# Minibinder swaps against a mycobacterial sigma-70 region 4 domain

The binder covers a mostly helical surface on an RNA polymerase sigma factor 70 region 4 type 2 domain-containing protein from Mycobacteriaceae. This surface combines an arginine-bearing stretch, an exposed tyrosine beside a short loop, and a leucine-rich helix face.

Target sequence: MTTDDHARLSSASPTTPPGVAPNRARVATALAHLSTDHRALLRRAVYDGWSTTQIAADLQIAENTVKAQLHYALRTLQQTLRDMGTVL

Starting binder, 89 residues: MSKVKLSDFSPNEQAFLEDFLDAAFGFIAKNGIKSAEEVVKAFKEKIKKNPKEFKKLLKSYGLEYSEEGLKKMFELFRQRLEKYFEIMN

Modelled complex:
């Protein structure tokens, strides 16, 4: 049983529901591959629930620009997560 | 849509929900999932298979299990995943 965690907070139990804690570290690593601006957009839209209209108004840019940047950021996030999973 | 907001949740609930979303992103990437419904169904099924372990997970965030609280958290979870898939097309 090698949980591979030097960090302590892992339950390490095989009965733990979907791997919540390990995914946090993986997502944080993948997010770090994004520019600061792309990461901030992704957080507002997906975690904080802002609409693309709200983001566009706040940043004073075209809504289509927000949509394109979010699409790029999310595709990049997913590709990075797939690449990390493949290595593992 | 805007009926359940992240600010409606305690800080511990917010931490859990963000980690739950991170788990969903990993699950989506690994399995090529195409819809919010599929993610939600898979996560609910996993919880049903291991309810005791899910309750232990909640306690590690300082949370207690309740059907109403879980329902509310899953509503936010679904809303965020729907937005994710809307953007991804």
């Amino acid at each position: 049983m090698t949980t591979d965690d030097h960090a302590r907070l892992s339950s390490a139990s095989p009965t733990t529901p979907p791997g919540v804690a390990p995914n946090r570290a993986r997502v944080a690593t993948a997010l770090a591959h994004l520019s600061t601006d792309h990461r901030a957009l992704l957080r507002r839209a997906v975690y904080d629930g802002w609409s693309t209209t709200q983001i566009a108004a706040d940043l004073q840019i075209a809504e289509n620009t927000v949509k394109a940047q979010l699409h790029y950021a999310l595709r990049t996030l997913q590709q990075t997560l797939r690449d990390m999973g493949t290595v593992l | 849509m805007s009926k359940v907001k992240l600010s409606d949740f305690s800080p511990n609930e917010q931490a859990f929900l963000e980690d739950f979303l991170d788990a969903a992103f990993g699950f989506i990437a690994k399995n090529g999932i195409k819809s919010a419904e599929e993610v939600v169904k898979a996560f609910k099924e996993k919880i049903k298979k291991n309810p005791k372990e899910f309750k232990k997970l909640l306690k590690s965030y300082g949370l207690e299990y309740s059907e109403e609280g879980l329902k509310k958290m899953f509503e936010l979870f679904r809303q965020r995943l729907e937005k994710y898939f809307e953007i991804m097309n």

All structures here are modeled, so every binding effect drawn from them is a prediction, not a measurement. Binder helices 1 and 4 supply most of the starting contacts. Each candidate makes two swaps in the parent, the best binder up to that point.

## The edges of helices 1, 3 and 4

The first candidate combines p.Ile28Met and p.Ile87Gln. Ile28 grazes target Gln78, while Ile87 rests against target Leu70, His71 and Leu74. Against the parent, it is logged as far worse in predicted binding. No reliable docking emerges. Polar glutamine plausibly suits the leucine patch poorly, though the swaps cannot be separated.

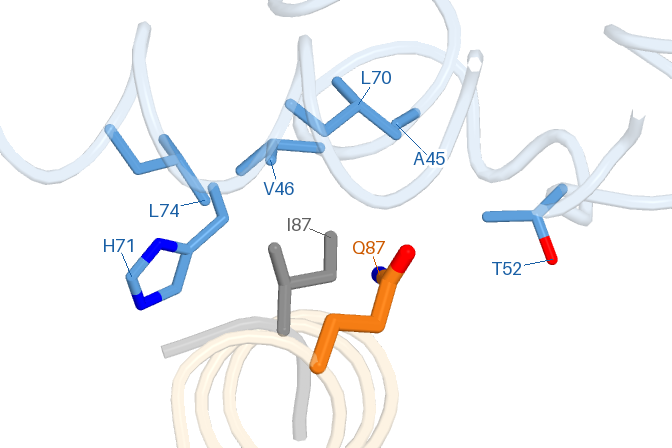
The p.Ile87Gln variant laid onto the parent's pose near target Leu70, His71 and Leu74, with the old side chain gray, the new one orange and target residues blue. These views use one predicted model apiece and draw its polar contacts as dashes; the text goes by what most predictions agree on, which may be fewer bonds.

Next come p.Glu53Arg and p.Phe54Leu in helix 3, where Glu53 touches target Thr15 and Phe54 brushes target Pro17. Benchmarked against the parent, the variant ranks about equally for predicted binding, and the parent stays. Neither new residue keeps a lasting contact, while binder Phe25 picks up target Leu77. This edge probably contributes little.

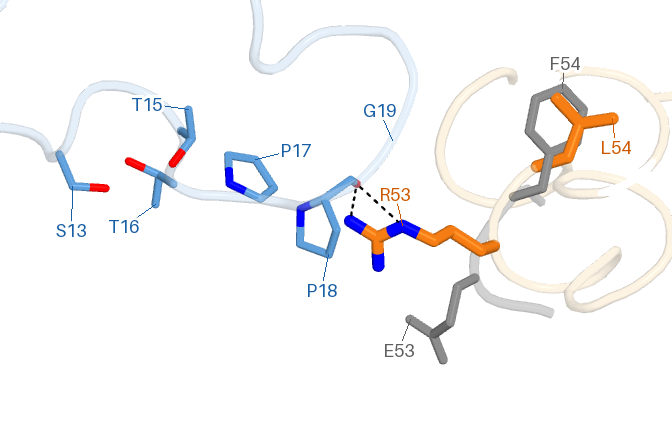
p.Glu53Arg and p.Phe54Leu beside target Thr15 to Pro18.

Another candidate pairs p.Gly26Lys with p.Tyr84Phe. Gly26 lies lightly against target Asn23 and Leu81; Tyr84 contacts target Leu74 and Gln78, hydrogen-bonding to the latter. The modeled bond with the target is far weaker than in the parent. The binder's placement becomes uncertain. Phenylalanine lacks the hydrogen-bonding hydroxyl, and lysine brings bulk and positive charge near target arginines, so either could be responsible.

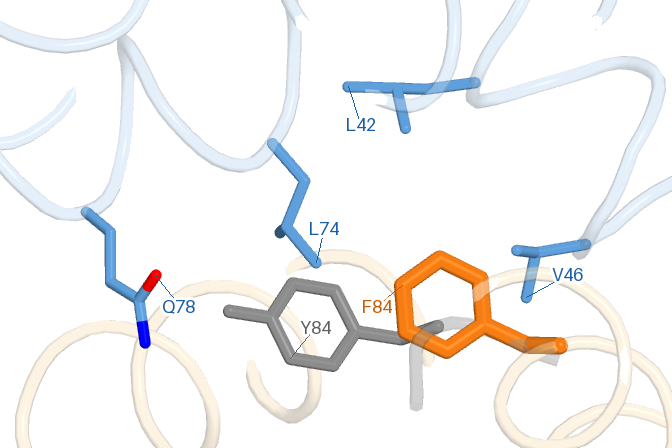
p.Tyr84Phe with target Val46, Leu74 and Gln78.

## Target Tyr47 and the surfaces around it

The swaps p.Phe25Met and p.Arg80Tyr flank target Tyr47. Phe25 covers target Val46 and Tyr47, while Arg80 hydrogen-bonds to the backbone of both and touches target Gly49. The predicted result against the parent: far worse. Met25 loses the Val46 contact and Tyr80 loses the Val46 hydrogen bond, although both still reach Tyr47. A looser fit around this valine may explain the drop.

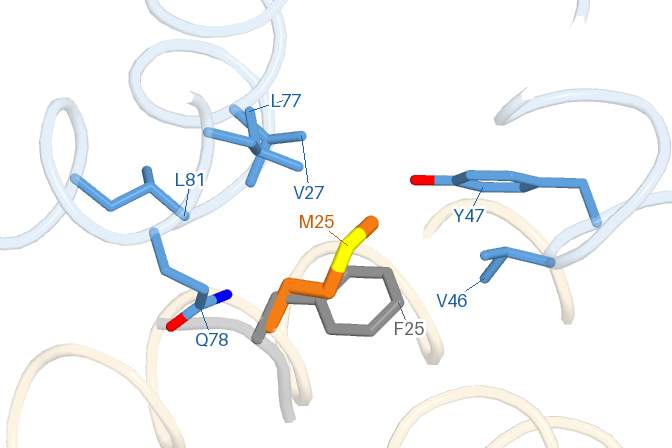
p.Phe25Met with target Val46, Tyr47 and Gln78.

With p.Leu21Asn and p.Met88Trp, the candidate alters a leucine resting on target Tyr47 and a methionine lying across target Leu74 and Arg75. Set beside the parent, it ranks far lower for predicted binding. The model finds no dependable arrangement. Asparagine offers the tyrosine ring little nonpolar surface, and tryptophan may be too bulky for the methionine's place.

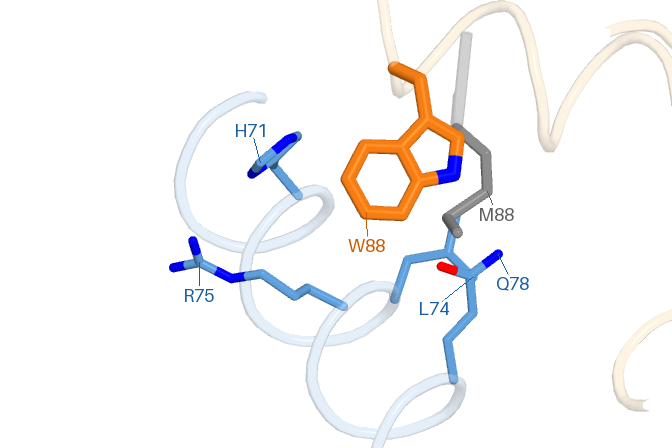
p.Met88Trp with target His71, Leu74, Arg75 and Gln78.

Next, p.Leu21Tyr accompanies p.Phe54Leu, replacing the contact with target Tyr47 and the faint one with target Pro17. In this variant, the bond is predicted to be far weaker than in the parent. Tyr21 reaches both Val46 and Tyr47 of the target, Leu54 stays clear, and binder Phe25 again gains target Leu77. Since p.Phe54Leu appeared earlier without evident cost, Tyr21 is the likelier cause. Its added contact does not explain the loss, though the site may need leucine's particular shape.

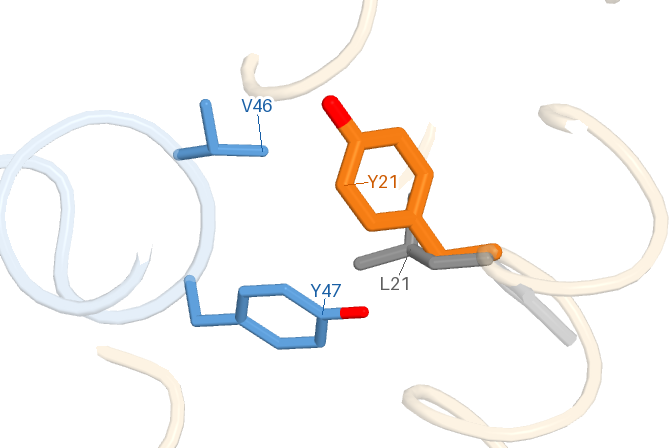
p.Leu21Tyr beside target Val46 and Tyr47.

The pair p.Phe20Thr and p.Leu21Trp changes neighbors that lean on target Val20 and Tyr47, respectively. It is logged against the parent as far worse in computed binding. No trustworthy complex forms. Threonine gives up nonpolar bulk, and tryptophan may crowd the tyrosine. Smaller and larger replacements for Leu21 have now fared poorly, always alongside another swap.

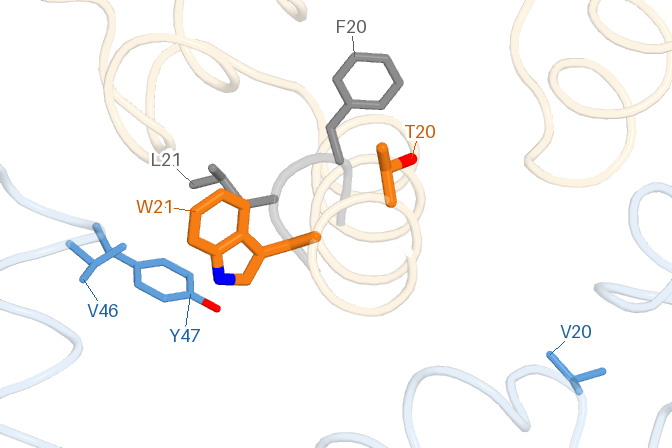
p.Leu21Trp and p.Phe20Thr with target Val20, Val46 and Tyr47.

In the candidate with p.Ala23Gln and p.Tyr84Lys, the outgoing alanine sits against target Val20 and Asn23, and the tyrosine against target Leu74 and Gln78. Benchmarked against the parent, it ranks far lower for predicted binding. Gln23 only skims target Ala21 and Asn23. Lys84 keeps the Leu74 contact and a Gln78 hydrogen bond, and binder Lys83 gains one to the target Ala45 backbone, but binder Phe25 and Ala29 lose their backbone hydrogen bonds to Gln78. Glutamine may be too long for its slot, or lysine a poor substitute for a broad ring.

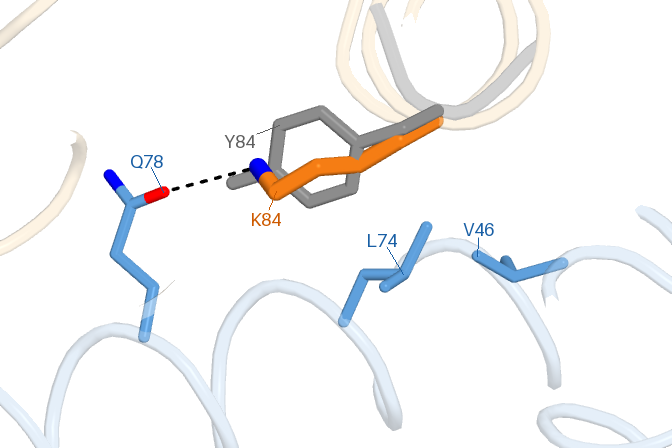
p.Tyr84Lys with target Val46, Leu74 and Gln78.

Then come p.Asp22Leu and p.Arg80Lys. Asp22 touches target Arg24 and Val27 and hydrogen-bonds to target Tyr47; Arg80 holds the target backbone at Val46 and Tyr47. The computed bond with the target is far weaker than the parent's. The docking is too uncertain to read. Leucine's side chain cannot hydrogen-bond, and lysine keeps arginine's charge without its flat hydrogen-bonding tip, so both swaps are suspects.

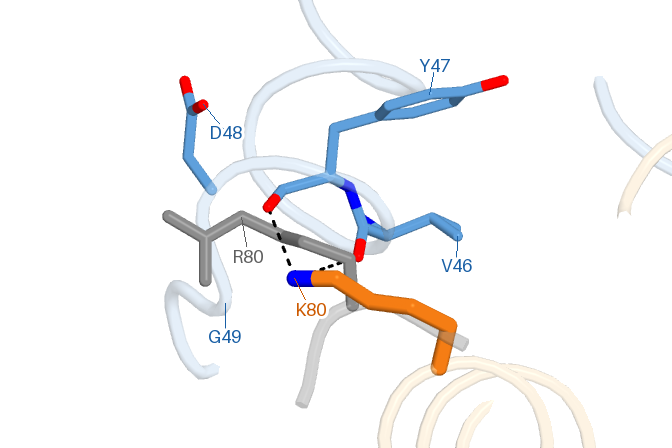
p.Arg80Lys beside target Val46, Tyr47, Asp48 and Gly49.

## Helix 4 along the target loop and leucine patch

This candidate carries p.Asp22Asn and p.Lys83Gln. Asp22 hydrogen-bonds to target Tyr47, while Lys83 lies against target Ala45 and Gly49 and bonds to the backbone of Gly49 and Trp50. The predicted result against the parent: better. Asn22 keeps the hydrogen bond and now also rests against Tyr47, while Gln83 bonds to the Ala45 and Trp50 backbone. Binder Arg80 trades its Val46 hydrogen bond for simple contact. Neutral amides may satisfy these partners without the cost of burying charge, though neither swap is isolated. Both carry forward in the new parent.

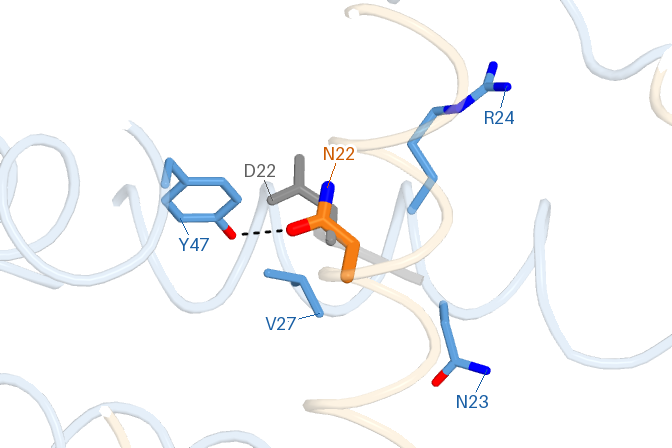
p.Asp22Asn with target Asn23, Arg24, Val27 and Tyr47.

The swaps p.Glu18Lys and p.Met88Glu both alter charge. Glu18 forms a salt bridge with target Arg43 and touches Tyr47; Met88 covers target Leu74 and Arg75. Compared with the parent, the variant ranks lower for predicted binding. Lys18 puts positive charge near Arg43. Glu88 hydrogen-bonds to target Gln78 and, through backbone, to His71, but leaves Arg75, and binder Phe25 and Ala29 lose their Gln78 hydrogen bonds. Repulsion and reduced nonpolar cover may outweigh the new bonds.

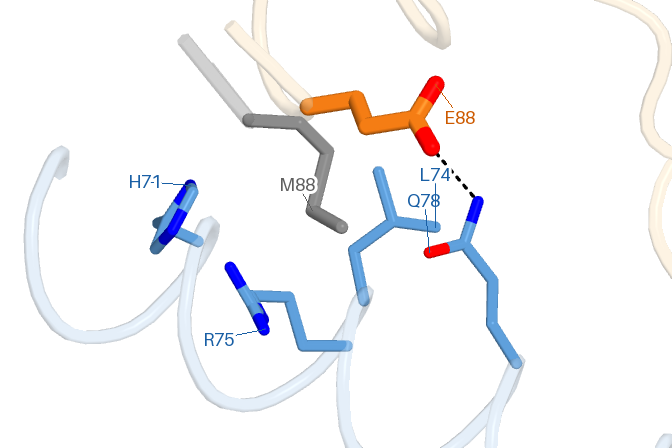
p.Met88Glu with target His71, Leu74, Arg75 and Gln78.

Next are p.Gly26Val and p.Arg80Ala. Gly26 skims target Asn23, Val27 and Leu81, while Arg80 spans target Val46, Tyr47 and Gly49 and bonds to the Tyr47 backbone. The modeled bond is about as strong as in the parent, which is retained. Val26 settles against Asn23, and Ala80 keeps only Val46. Binder Leu6 and Asn22 gain target Tyr47 and Asn23, respectively. Either arginine is dispensable here or the gains offset its loss; the earlier drops cannot be blamed simply on its absence.

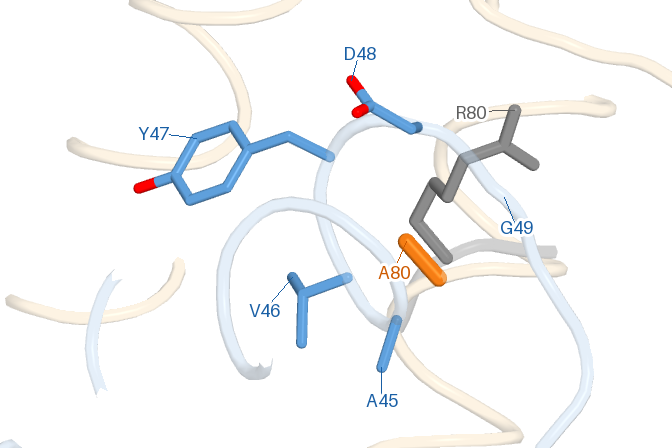
p.Arg80Ala beside target Ala45 to Gly49.

The pair p.Gln83Val and p.Met88Asn replaces the glutamine bonded to the target Ala45 and Trp50 backbone and the methionine on target Leu74 and Arg75. Against the parent, it is logged as far worse in predicted binding. Val83 hardly reaches Ala45, Asn88 retains only Leu74, and the binder shifts position. Losing polar anchoring and nonpolar reach together plausibly loosens helix 4.

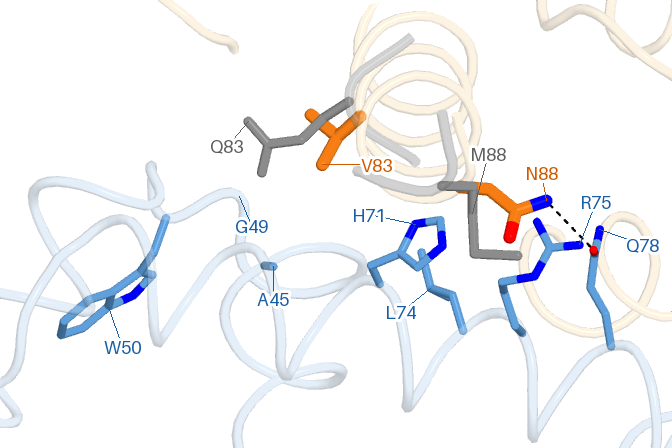
p.Met88Asn and p.Gln83Val with target Ala45, Trp50, Leu74 and Arg75.

Now p.Gly26Val joins p.Met88Leu, changing the glycine near target Asn23 and the methionine across target Leu74 and Arg75. Benchmarked against the parent, the variant ranks higher for predicted binding. Val26 meets target Asn23 and Arg26. Leu88 keeps methionine's partners and adds a backbone hydrogen bond with target His71. Binder Asn22 gains target Asn23 and Tyr84 gains target Val46, while Arg80 leaves Val46 and Tyr61 loses a hydrogen bond to target Arg24. Valine probably fills a gap, and leucine may fit snugly with less flexibility than methionine. The credit stays with the pair, and this candidate becomes the parent.

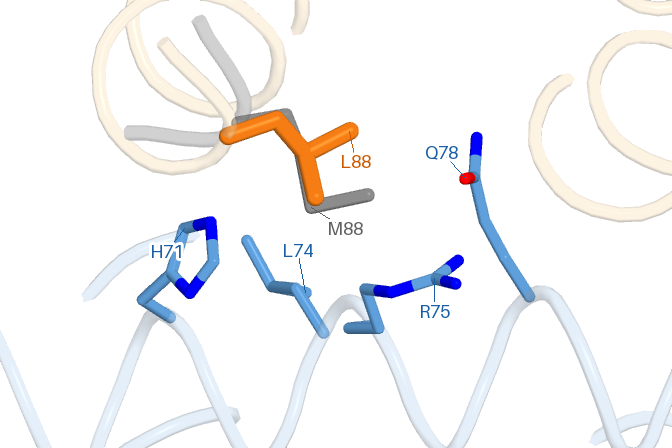
p.Met88Leu with target His71, Leu74, Arg75 and Gln78.

## The outskirts of helix 1

This candidate combines p.Glu18Ala and p.Phe27Tyr. Glu18 pairs with target Arg43 and touches Tyr47, whereas Phe27 has no persistent target partner. The predicted bond is about as strong as in the parent, and neither swap is kept. Ala18 gives up the salt bridge but still touches Tyr47; Tyr27 stays off the target. The bridge seems to add little, perhaps because water competes for both charges.

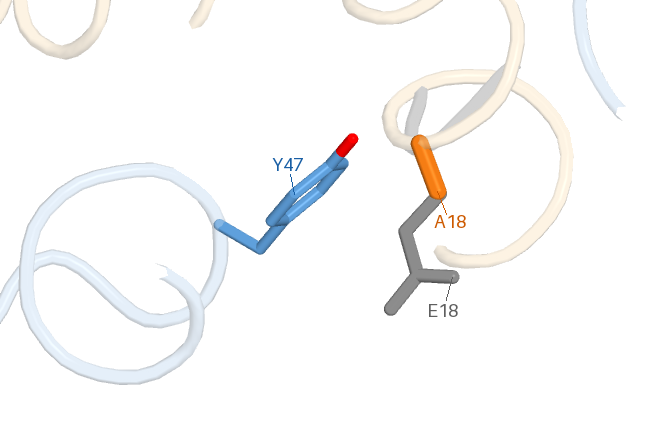
p.Glu18Ala beside target Tyr47, with the parent laid onto the variant's pose.

The swaps p.Lys5Glu, in a loop, and p.Phe27Tyr involve residues that make no regular contact with the target. The predicted result against the parent: roughly equivalent, so the parent stands. Neither replacement engages the target, which probably explains why even a charge reversal passes unnoticed.

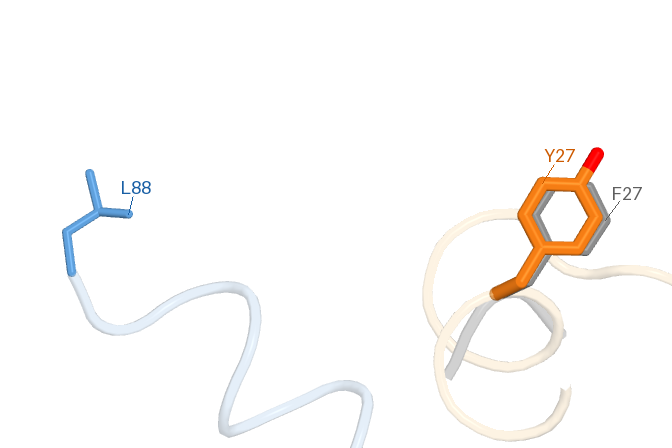
p.Phe27Tyr with target Leu88.

With p.Ala15Leu and p.Glu18Ala, the candidate changes an alanine clear of the target and the glutamate contacting target Arg43 and Tyr47. Set beside the parent, it ranks about equally for predicted binding and is not adopted. Leu15 just brushes target Arg24, and Ala18 retains Tyr47. Again, the salt bridge appears optional.

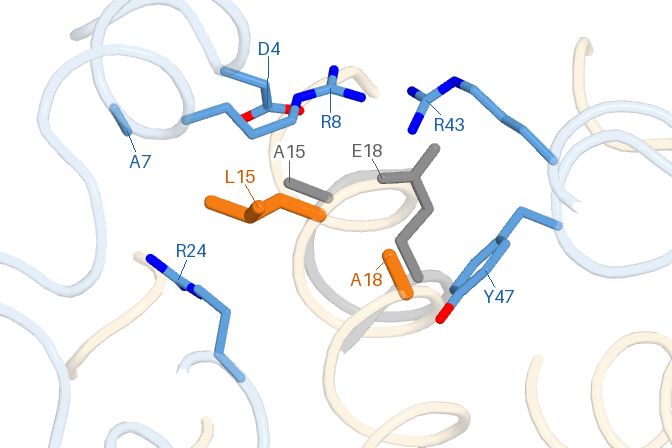
p.Glu18Ala and p.Ala15Leu with target Arg24, Arg43 and Tyr47.

## The interface as a whole

The best design overall carries p.Asp22Asn, p.Gly26Val, p.Lys83Gln and p.Met88Leu. Its predicted binding is far better than the starting binder's, and its interface is modeled with confidence.

Final sequence: MSKVKLSDFSPNEQAFLEDFLNAAFVFIAKNGIKSAEEVVKAFKEKIKKNPKEFKKLLKSYGLEYSEEGLKKMFELFRQRLEQYFEILN

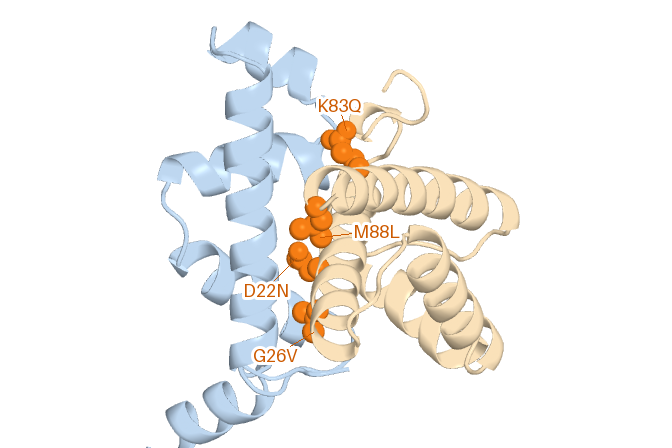
The whole final complex, with the target pale blue, the binder pale orange and side chains that differ from the start as orange spheres.

Because all swaps come in pairs, preferences at single positions remain inferences. Around target Val46 and Tyr47, the predictions favor binder Leu21, Phe25 and a small hydrogen-bonding amide at 22. Beside target Asn23, they favor compact Ala23 and Val26. Binder Asp19 retains a salt bridge with target Arg24, though it is never tested.

On helix 4, they favor glutamine at 83 for the target Ala45 and Trp50 backbone, then Tyr84, Ile87 and Leu88 over the nonpolar patch centered on target Leu74. Binder positions 5, 15, 27, 53 and 54 look tolerant, and alanine appears acceptable at 18 and possibly 80.

The predictions argue against larger rings at binder positions 21 and 88, polar replacements at 21, 87 and 88, and replacing Tyr84. They also discourage long side chains at 23 and 26, residues unable to hydrogen-bond at 22 and 83, and positive charge facing target Arg43.